Client: The target is pyroglutamyl-peptidase I from Jonquetella: MRVLLTGFEPFDGGTVNPSWEVASALARSRGGEVSALRLPVSFARSLGVLYAELERLRPQAVISFGLASSRSVLTPERVALNLDEARIPDNDGSQPSDIPVVPGAPAAYFGTLSALLWARALEKEGVPAQVSYSAGTYVCNHVFFGLLHWQASRGGVGGFCHLPPFETVSFERQTAALDAFLGDVLAQKFKI
The starting minibinder is: GIFDFDGEGIDDEFLDEILQLIVNDPDIDREIIREILEFLENQDDDEYAEDIKAIIKILKRMLR

Modelled complex:
Amino acid sequence: MRVLLTGFEPFDGGTVNPSWEVASALARSRGGEVSALRLPVSFARSLGVLYAELERLRPQAVISFGLASSRSVLTPERVALNLDEARIPDNDGSQPSDIPVVPGAPAAYFGTLSALLWARALEKEGVPAQVSYSAGTYVCNHVFFGLLHWQASRGGVGGFCHLPPFETVSFERQTAALDAFLGDVLAQKFKI
Amino acid sequence: GIFDFDGEGIDDEFLDEILQLIVNDPDIDREIIREILEFLENQDDDEYAEDIKAIIKILKRMLR
């Protein structure tokens, strides 16, 4: 099974993005058909980068990560909304307000990797986790919506998990728990 | 109303129900959408404020 992991470049004055550190570490550890893609924090460029890799690789599963600096738990996301509404500029200086991610597309998509089963799997590995019903309306949601929209006509499964800072849940603990979930995806043990 | 609101405030279960309507029923009765909008626009909720704003915007687009 080909699995694509995604994480983001640093943003908002940061020098490290936990999402990229986790994604790249998991792909390096697993090897084989697991690869990682680093996405720009850019409303204008992120989906172009993602779609190029989706067309090239045609993965059966995509697992995306993003930093939620204000959260204290890992949060598998239930839904992506067709809305860009940014409280801060992205890394290119863009700050959309009340703009659809994809004009003419549906209002929302549910993730197709079960957020509930994901949160349960993470808790079993001893990390704090809960389902989130809002991925926000920044670049993370933009990517999550665009992914699910692409998959709606081209197949595959996709999910998004927001990650707390490493000072809250260490890199080692987050990576170990997410590796267990990745193992379940590779074994096709997940239901939607 | 057509859609019953039987609790005070907003919680995860209420948000999930609204999101299921948005995702699963693109032809939802416009009167149900208006009833939900009226309820949400009268909420003073700090915890879910950004979620409520986003959902209001999506529901208004569905009415266009």
């Amino acid at each position: 099974m080909r699995v694509l992991l995604t994480g983001f470049e640093p943003f908002d004055g940061g020098t490290v993005n936990p999402s990229w550190e986790v994604a790249s570490a998991l792909a390096r550890s697993r090897g084989g058909e697991v690869s990682a893609l680093r996405l720009p924090v850019s409303f204008a460029r992120s989906l172009g980068v993602l779609y190029a890799e989706l067309e090239r690789l045609r993965p059966q599963a995509v697992i995306s990560f993003g930093l939620a600096s204000s959260r204290s738990v890992l949060t598998p996301e239930r839904v992506a909304l067709n809305l860009d509404e940014a409280r801060i500029p992205d890394n290119d200086g863009s700050q959309p307000s009340d703009i659809p991610v994809v004009p003419g597309a549906p209002a929302a998509y549910f993730g197709t990797l079960s957020a509930l089963l994901w949160a349960r799997a993470l808790e079993k590995e001893g990390v704090p986790a809960q389902v989130s019903y809002s991925a926000g309306t920044y670049v993370c949601n933009h990517v999550f919506f665009g992914l699910l929209h692409w998959q709606a006509s081209r197949g595959g499964v996709g999910g998004f998990c927001h990650l707390p800072p490493f000072e809250t849940v260490s890199f080692e603990r987050q990576t170990a728990a997410l590796d267990a979930f990745l193992g379940d995806v590779l074994a096709q043990k997940f239901k939607i | 109303g057509i859609f019953d609101f039987d609790g005070e405030g907003i919680d995860d279960e209420f948000l999930d129900e609204i999101l299921q309507l948005i995702v699963n029923d693109p032809d939802i009765d416009r009167e149900i959408i208006r009833e939900i909008l009226e309820f949400l626009e009268n909420q003073d909720d700090d915890e879910y404020a950004e979620d409520i704003k986003a959902i209001i915007k999506i529901l208004k687009r569905m009415l266009r």
Where do they meet?

Consultant: Binder helices 1 and 3 lie against target strands bearing Val79, Leu81, Ala108 and Phe110, and loops bearing Arg78, Leu83, Glu85, Asp98, Ala107, Tyr133 and Ser134. Every structure and binding effect here is computed, not measured.

Client: The first round makes the binder substitution D51E. Asp51, in helix 3, hydrogen-bonds to the target's Ser134. Estimate whether binding improves, worsens or holds.

Consultant: It likely improves. Glu51 gives up the hydrogen bond but packs against both Ser134 and the target's Tyr133, probably thanks to its extra methylene. This becomes the running best, the base for further substitutions.

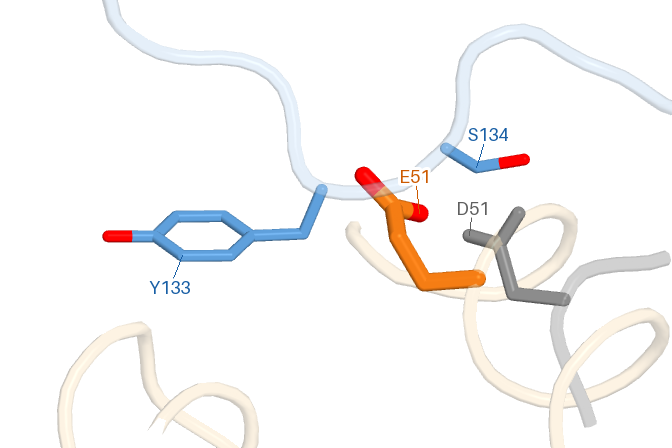
D51E beside Tyr133 and Ser134, with the old side chain gray, the new one orange and target residues blue. In every panel, a dashed line is a polar contact in that particular model; the discussion ignores those that don't recur across predictions.

Client: Next, D12Y and A54Y. Asp12, in helix 1, rests on the target's Tyr133; Ala54, in helix 3, grazes its Leu81, Leu83, Ser134 and Thr137. Gain, loss or no change?

Consultant: No real change is predicted, so neither is kept. Tyr12 stays on Tyr133, while Tyr54 meets the target's Leu83 and Gly136 and hydrogen-bonds to Thr137. The added contact brings no evident benefit.

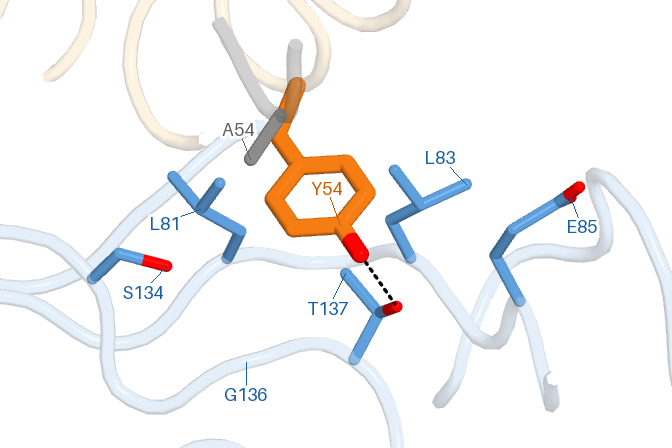
A54Y near the target's Leu83, Gly136 and Thr137.

Client: How would you describe the impact of L19D with K57N? Leu19, in helix 1, sits on the target's Val79, Phe110 and Tyr133; Lys57, in helix 3, lies along its Leu83 and Glu85.

Consultant: Strongly negative, most likely, and no reliable binding pose emerges. I suspect the cost of burying a carboxylate in a hydrophobic patch, though Asn57 may contribute. Both are dropped.

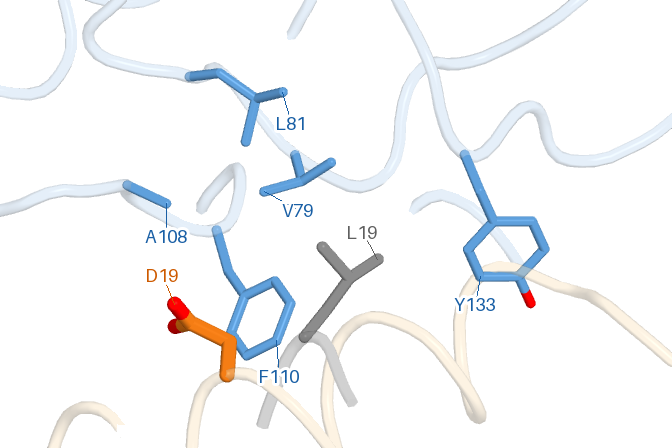
L19D laid onto the earlier pose, near the target's Val79, Phe110 and Tyr133.

Client: Would D12P with Q20R damage the interface? Asp12 touches the target's Tyr133, and Gln20, in helix 1, its Phe110.

Consultant: No, binding likely holds. The new residues keep those partners, although Arg20 brings positive charge near the target's Arg78. Any repulsion seems mild or offset. The running best stands.

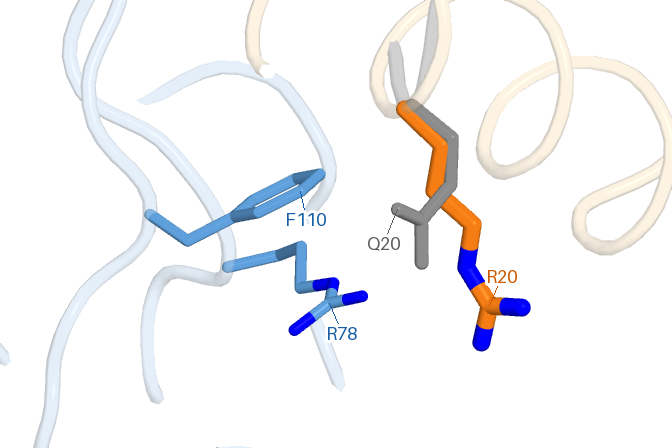
Q20R beside the target's Arg78 and Phe110.

Client: Estimate the effect of D16E with K57L. Asp16, in helix 1, forms a salt bridge with the target's Arg78 and touches Tyr133; Lys57 lies along its Leu83 and Glu85.

Consultant: Binding likely improves, and both carry forward. Glu16 keeps the salt bridge but leaves Tyr133, and Leu57 keeps the lysine's partners. Glutamate may reach Arg78 more comfortably, or leucine may suit Leu83 better; their shares can't be separated.

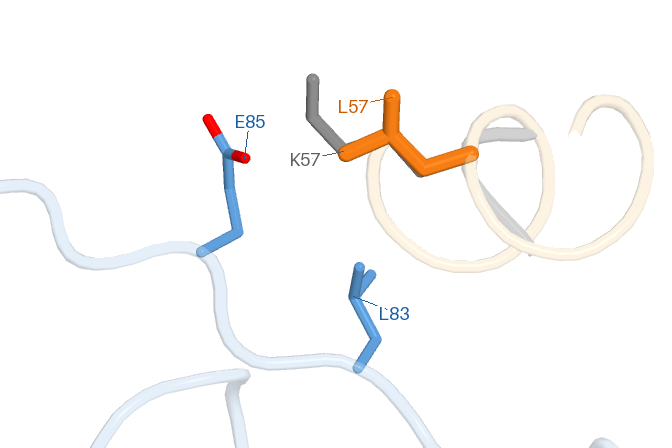
K57L against the target's Leu83 and Glu85.

Client: Now E16M, V23A, A54L and R61Q. Glu16 pairs with the target's Arg78; Val23, in helix 1, covers its Ala108 and Phe110; Ala54 skims its Leu81, Leu83 and Thr137; Arg61, in helix 3, touches its Pro100 and holds Asp98 by a salt bridge and backbone hydrogen bond. Gain, loss or neither?

Consultant: A large predicted loss, so all are discarded. Met16 lies on the target's Arg78, Phe110 and Tyr133, Ala23 keeps the valine's partners, Leu54 meets Leu81, Gly136 and Thr137, and Gln61 hydrogen-bonds to Asp98. The binder's Leu19 leaves Tyr133. Lost charge pairing and thinner hydrophobic cover are plausible causes, but none is isolated.

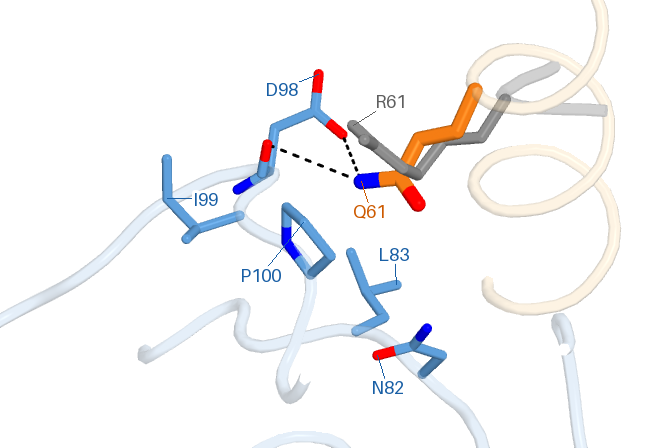
R61Q near the target's Asp98 and Pro100.

Client: What impact does L37I have? Leu37, in helix 2, has no lasting target contact.

Consultant: Negligible, most likely. Ile37 is similarly hydrophobic and also stays off the interface. It isn't kept.

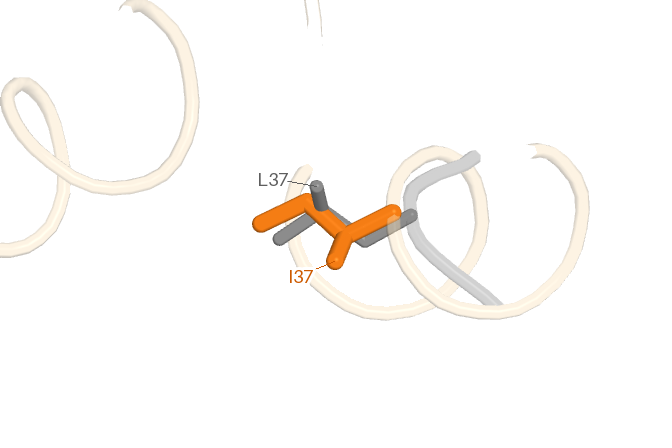
L37I, with no target residue close enough to draw.

Client: Do D12P, A54S, I58L and R61H damage binding? Asp12 touches the target's Tyr133, Ala54 brushes its Leu81, Leu83 and Thr137, Ile58 in helix 3 meets its Asn82 and Ala107, and Arg61 engages its Asp98 and Pro100.

Consultant: No, they likely benefit it, and all join the running best. On the target, Pro12 keeps Tyr133, Ser54 hydrogen-bonds to Ser134, Leu58 moves onto Leu81, and His61 rests on Leu83 while hydrogen-bonding to Asp98. The binder's Arg64 also reaches Asp98, though its Glu50 loses a salt bridge to the target's Arg87 and Leu57 leaves Leu83. Helix 3 may simply fit better, but no single substitution can claim the credit.

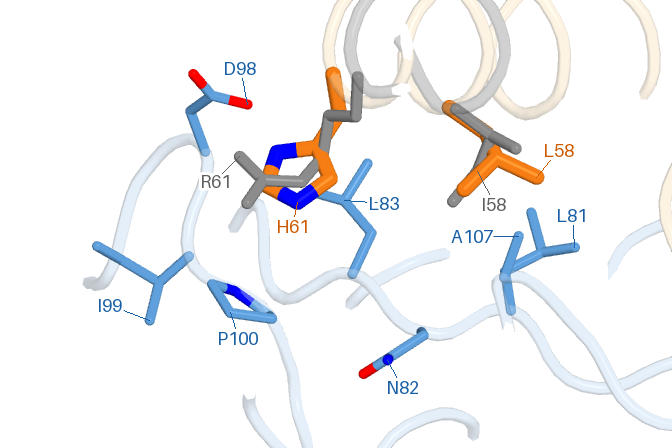
R61H and I58L near the target's Leu81, Leu83 and Asp98.

Client: Estimate what K53E with L58M does. Lys53, in helix 3, has no stable target contact; Leu58 lies on the target's Leu81.

Consultant: It likely maintains binding. Glu53 stays free, and Met58 touches the target's Leu81 and Ala107, with the binder's Ile22 also reaching Ala107. A flexible hydrophobic chain seems an adequate stand-in for leucine. Neither is retained.

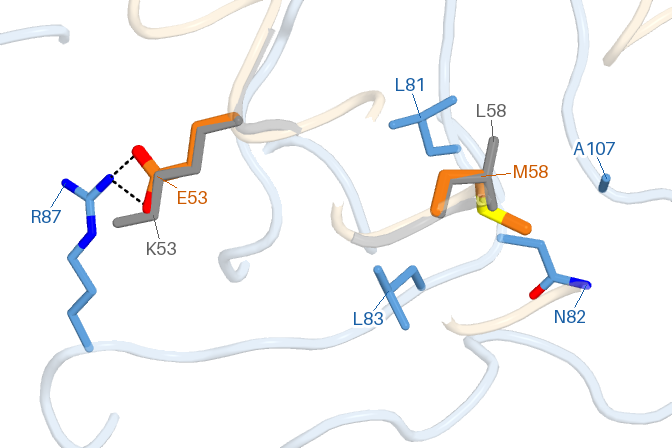
L58M and K53E, with the target's Leu81, Arg87 and Ala107.

Client: Gain, loss or no change from E16Q, Q20Y, K53D and L58Y? Glu16 pairs with the target's Arg78, Gln20 touches its Phe110, Lys53 is free, and Leu58 meets its Leu81.

Consultant: A large predicted loss, with no trustworthy pose to inspect. Glutamine can't form the salt bridge, and tyrosine may crowd Leu81, but these are guesses. The running best stays.

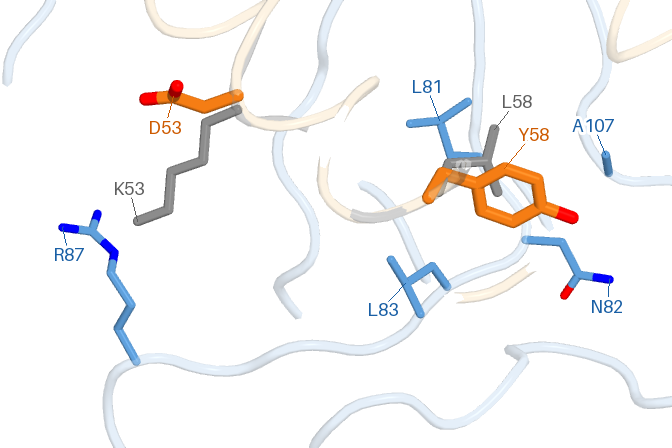
L58Y and K53D, with the target's Leu81, Leu83 and Arg87.

Client: How would you describe I2D with R64K? Both sit in loops: Ile2 is off the interface, while Arg64 packs against the target's Asp98 and forms a salt bridge with it.

Consultant: Negligible for binding, most likely. Asp2 gains no partner, and Lys64 preserves both the packing and the bridge. Neither carries forward.

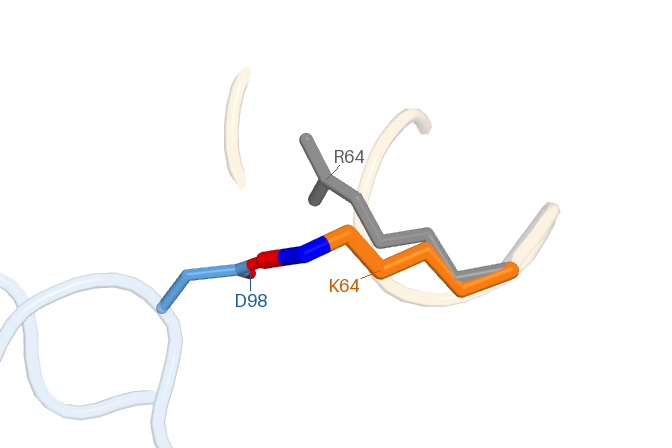
R64K, from the round with I2D, beside the target's Asp98.

Client: Does R64K alone disturb the interface, given that pairing with Asp98?

Consultant: No, binding likely holds. Lysine pairs with Asp98 again, suggesting that either positive side chain serves. Arg64 stays.

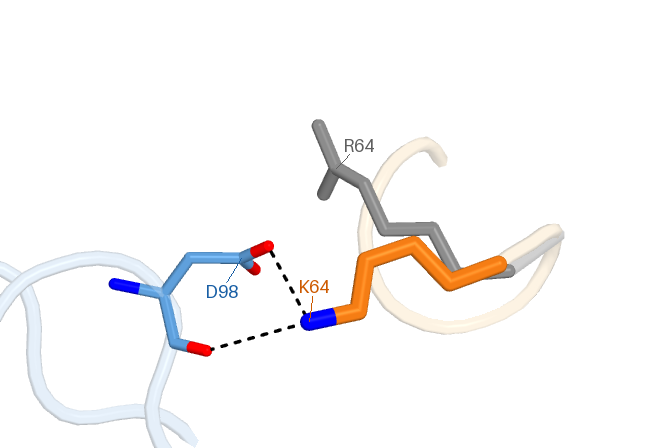
R64K alone beside the target's Asp98.

Client: Estimate the result of combining R64K with I56T. Ile56, in helix 3, has no regular target partner.

Consultant: Binding is likely maintained. Thr56 stays clear and Lys64 keeps its bridge. The binder's Glu51 adds a hydrogen bond to the target's Tyr133 backbone, without evident benefit. Nothing is kept.

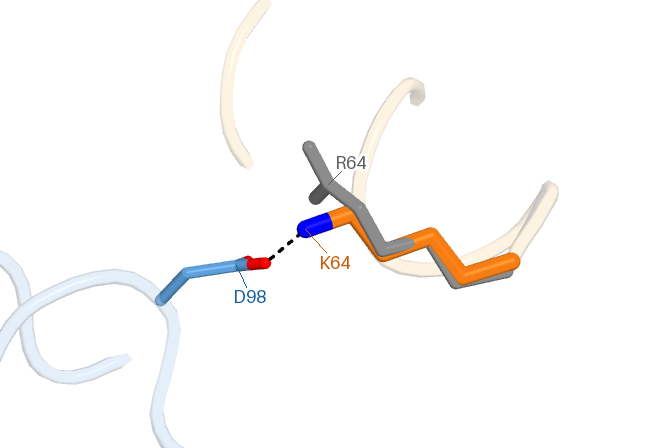
R64K, from the round with I56T, beside the target's Asp98.

Client: Gain, loss or no change from D45S? Asp45 is in a loop, without steady target contact.

Consultant: No change is expected. Ser45 doesn't engage the target either, so the lost charge probably matters little. Asp45 remains.

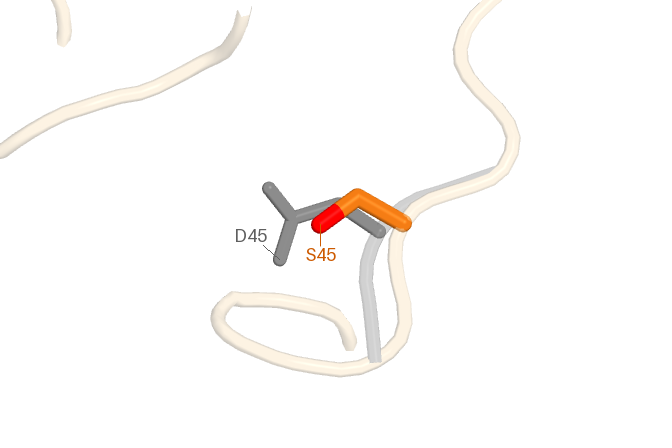
D45S, with no target residue within drawing range.

Client: What is the impact of E16Y, replacing the glutamate paired with the target's Arg78?

Consultant: Negative, most likely, so Glu16 stays. Tyr16 spreads over the target's Arg78, Phe110 and Tyr133. The binder's Glu13 takes over the salt bridge and hydrogen-bonds to Tyr133, but Leu15 and Leu19 lose that tyrosine, and Leu19 replaces Leu58 on the target's Leu81. The ring seems to unsettle neighboring packing, and a bridge from elsewhere doesn't appear to compensate.

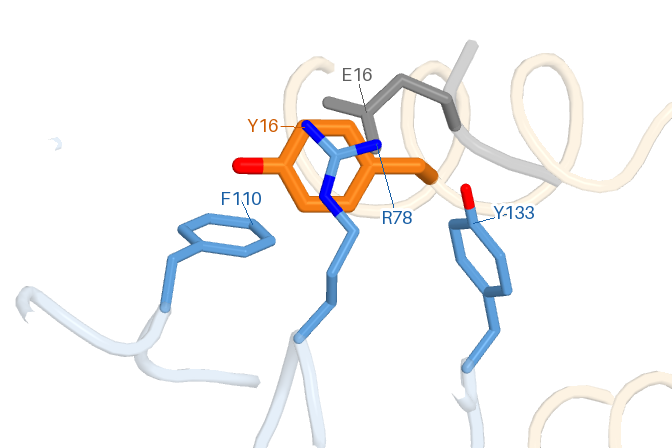
E16Y among the target's Arg78, Phe110 and Tyr133.

Client: Would N24E hurt the interface? Asn24, in helix 1, makes no lasting target contact.

Consultant: No, binding likely holds. Glu24 finds no partner either, which probably explains the indifference. It isn't adopted.

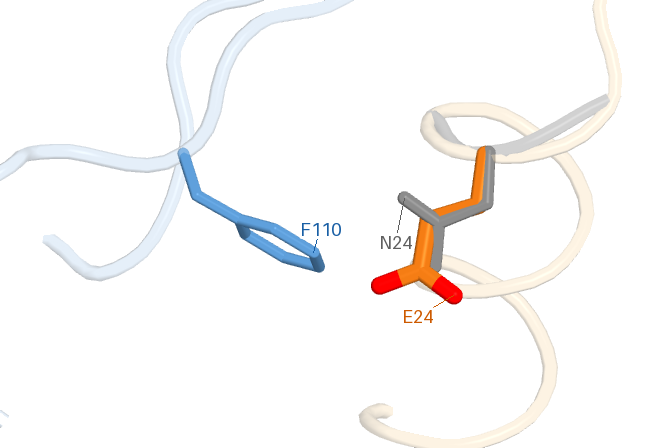
N24E, with the target's Phe110 nearby.

Client: Estimate whether D27G helps, harms or maintains binding. Asp27 is a loop residue off the interface.

Consultant: It likely maintains it. Gly27 also misses the target, and the loop seems to tolerate the flexibility. The running best is unchanged.

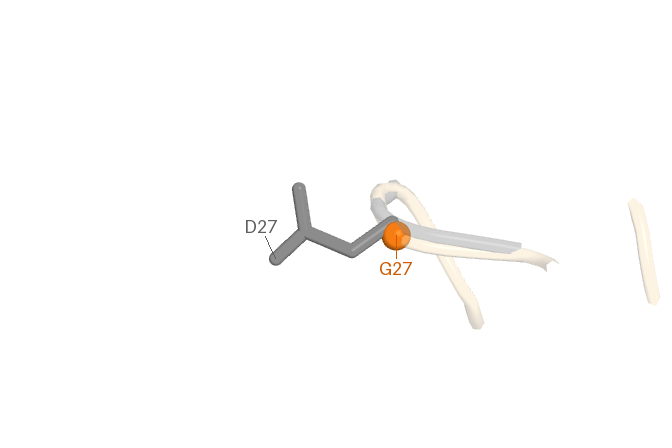
D27G, with no target residue near enough to show.

Client: Now Q20E, L57F, L58M and H61F. On the target, Gln20 touches Phe110, Leu57 Glu85 and Leu58 Leu81, while His61 rests on Leu83 and hydrogen-bonds to Asp98. Gain, loss or no change?

Consultant: A predicted loss, and the binder shifts. Glu20 keeps Phe110 and adds a salt bridge to the target's Arg78. Phe57 meets the target's Leu81, Asn82 and Leu83, Met58 its Leu81, Ala107 and Ala108, and Phe61 its Pro106 and Ala107. Glu16 gains contact with Tyr133, but Pro12 loses it, Leu19 leaves Val79, and Ser54's hydrogen bond disappears. Since Met58 is tolerated in round nine, I suspect the phenylalanines of displacing helix 3, though neither is isolated. None is kept.

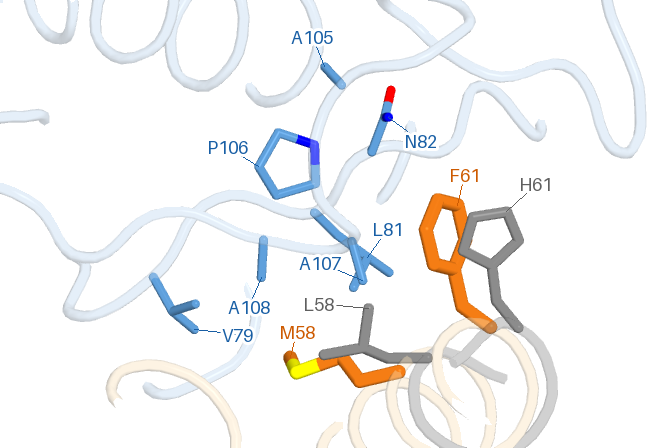
H61F and L58M near the target's Leu81, Pro106 and Ala107, with the old binder laid onto the new pose.

Client: Which design is best overall?

Consultant: The one from round eight, carrying D12P, D16E, D51E, A54S, K57L, I58L and R61H. It is predicted to bind far better than the start, with a confidently modelled interface: GIFDFDGEGIDPEFLEEILQLIVNDPDIDREIIREILEFLENQDDDEYAEEIKSIILLLKHMLR

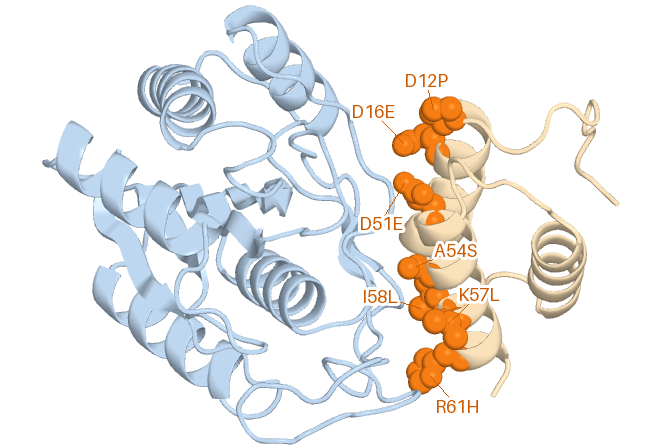
The final complex, target pale blue and binder pale orange, with side chains that differ from the start as orange spheres.

Client: So what does this target want from a binder?

Consultant: The predictions favor aliphatic side chains over its hydrophobic patch: binder Leu19 and Val23 around the target's Val79, Ala108 and Phe110, Leu15 on Tyr133, leucine or methionine at 58 on Leu81, and Met62 on Ala107. Around that, they favor binder Glu16 facing the target's Arg78, Glu51 against Tyr133 and Ser134, and a positive residue at 64 by Asp98. Ser54 and His61 supply hydrogen bonds to Ser134 and Asp98, though they, like Leu57, improve the prediction only as part of a group.

They disfavor tyrosine at 16 and, less certainly, any uncharged residue there, a charge at 19, or tyrosine and phenylalanine at 57, 58 and 61. Binder positions 12 and 20 look more tolerant, and substitutions off the interface offer no predicted gain.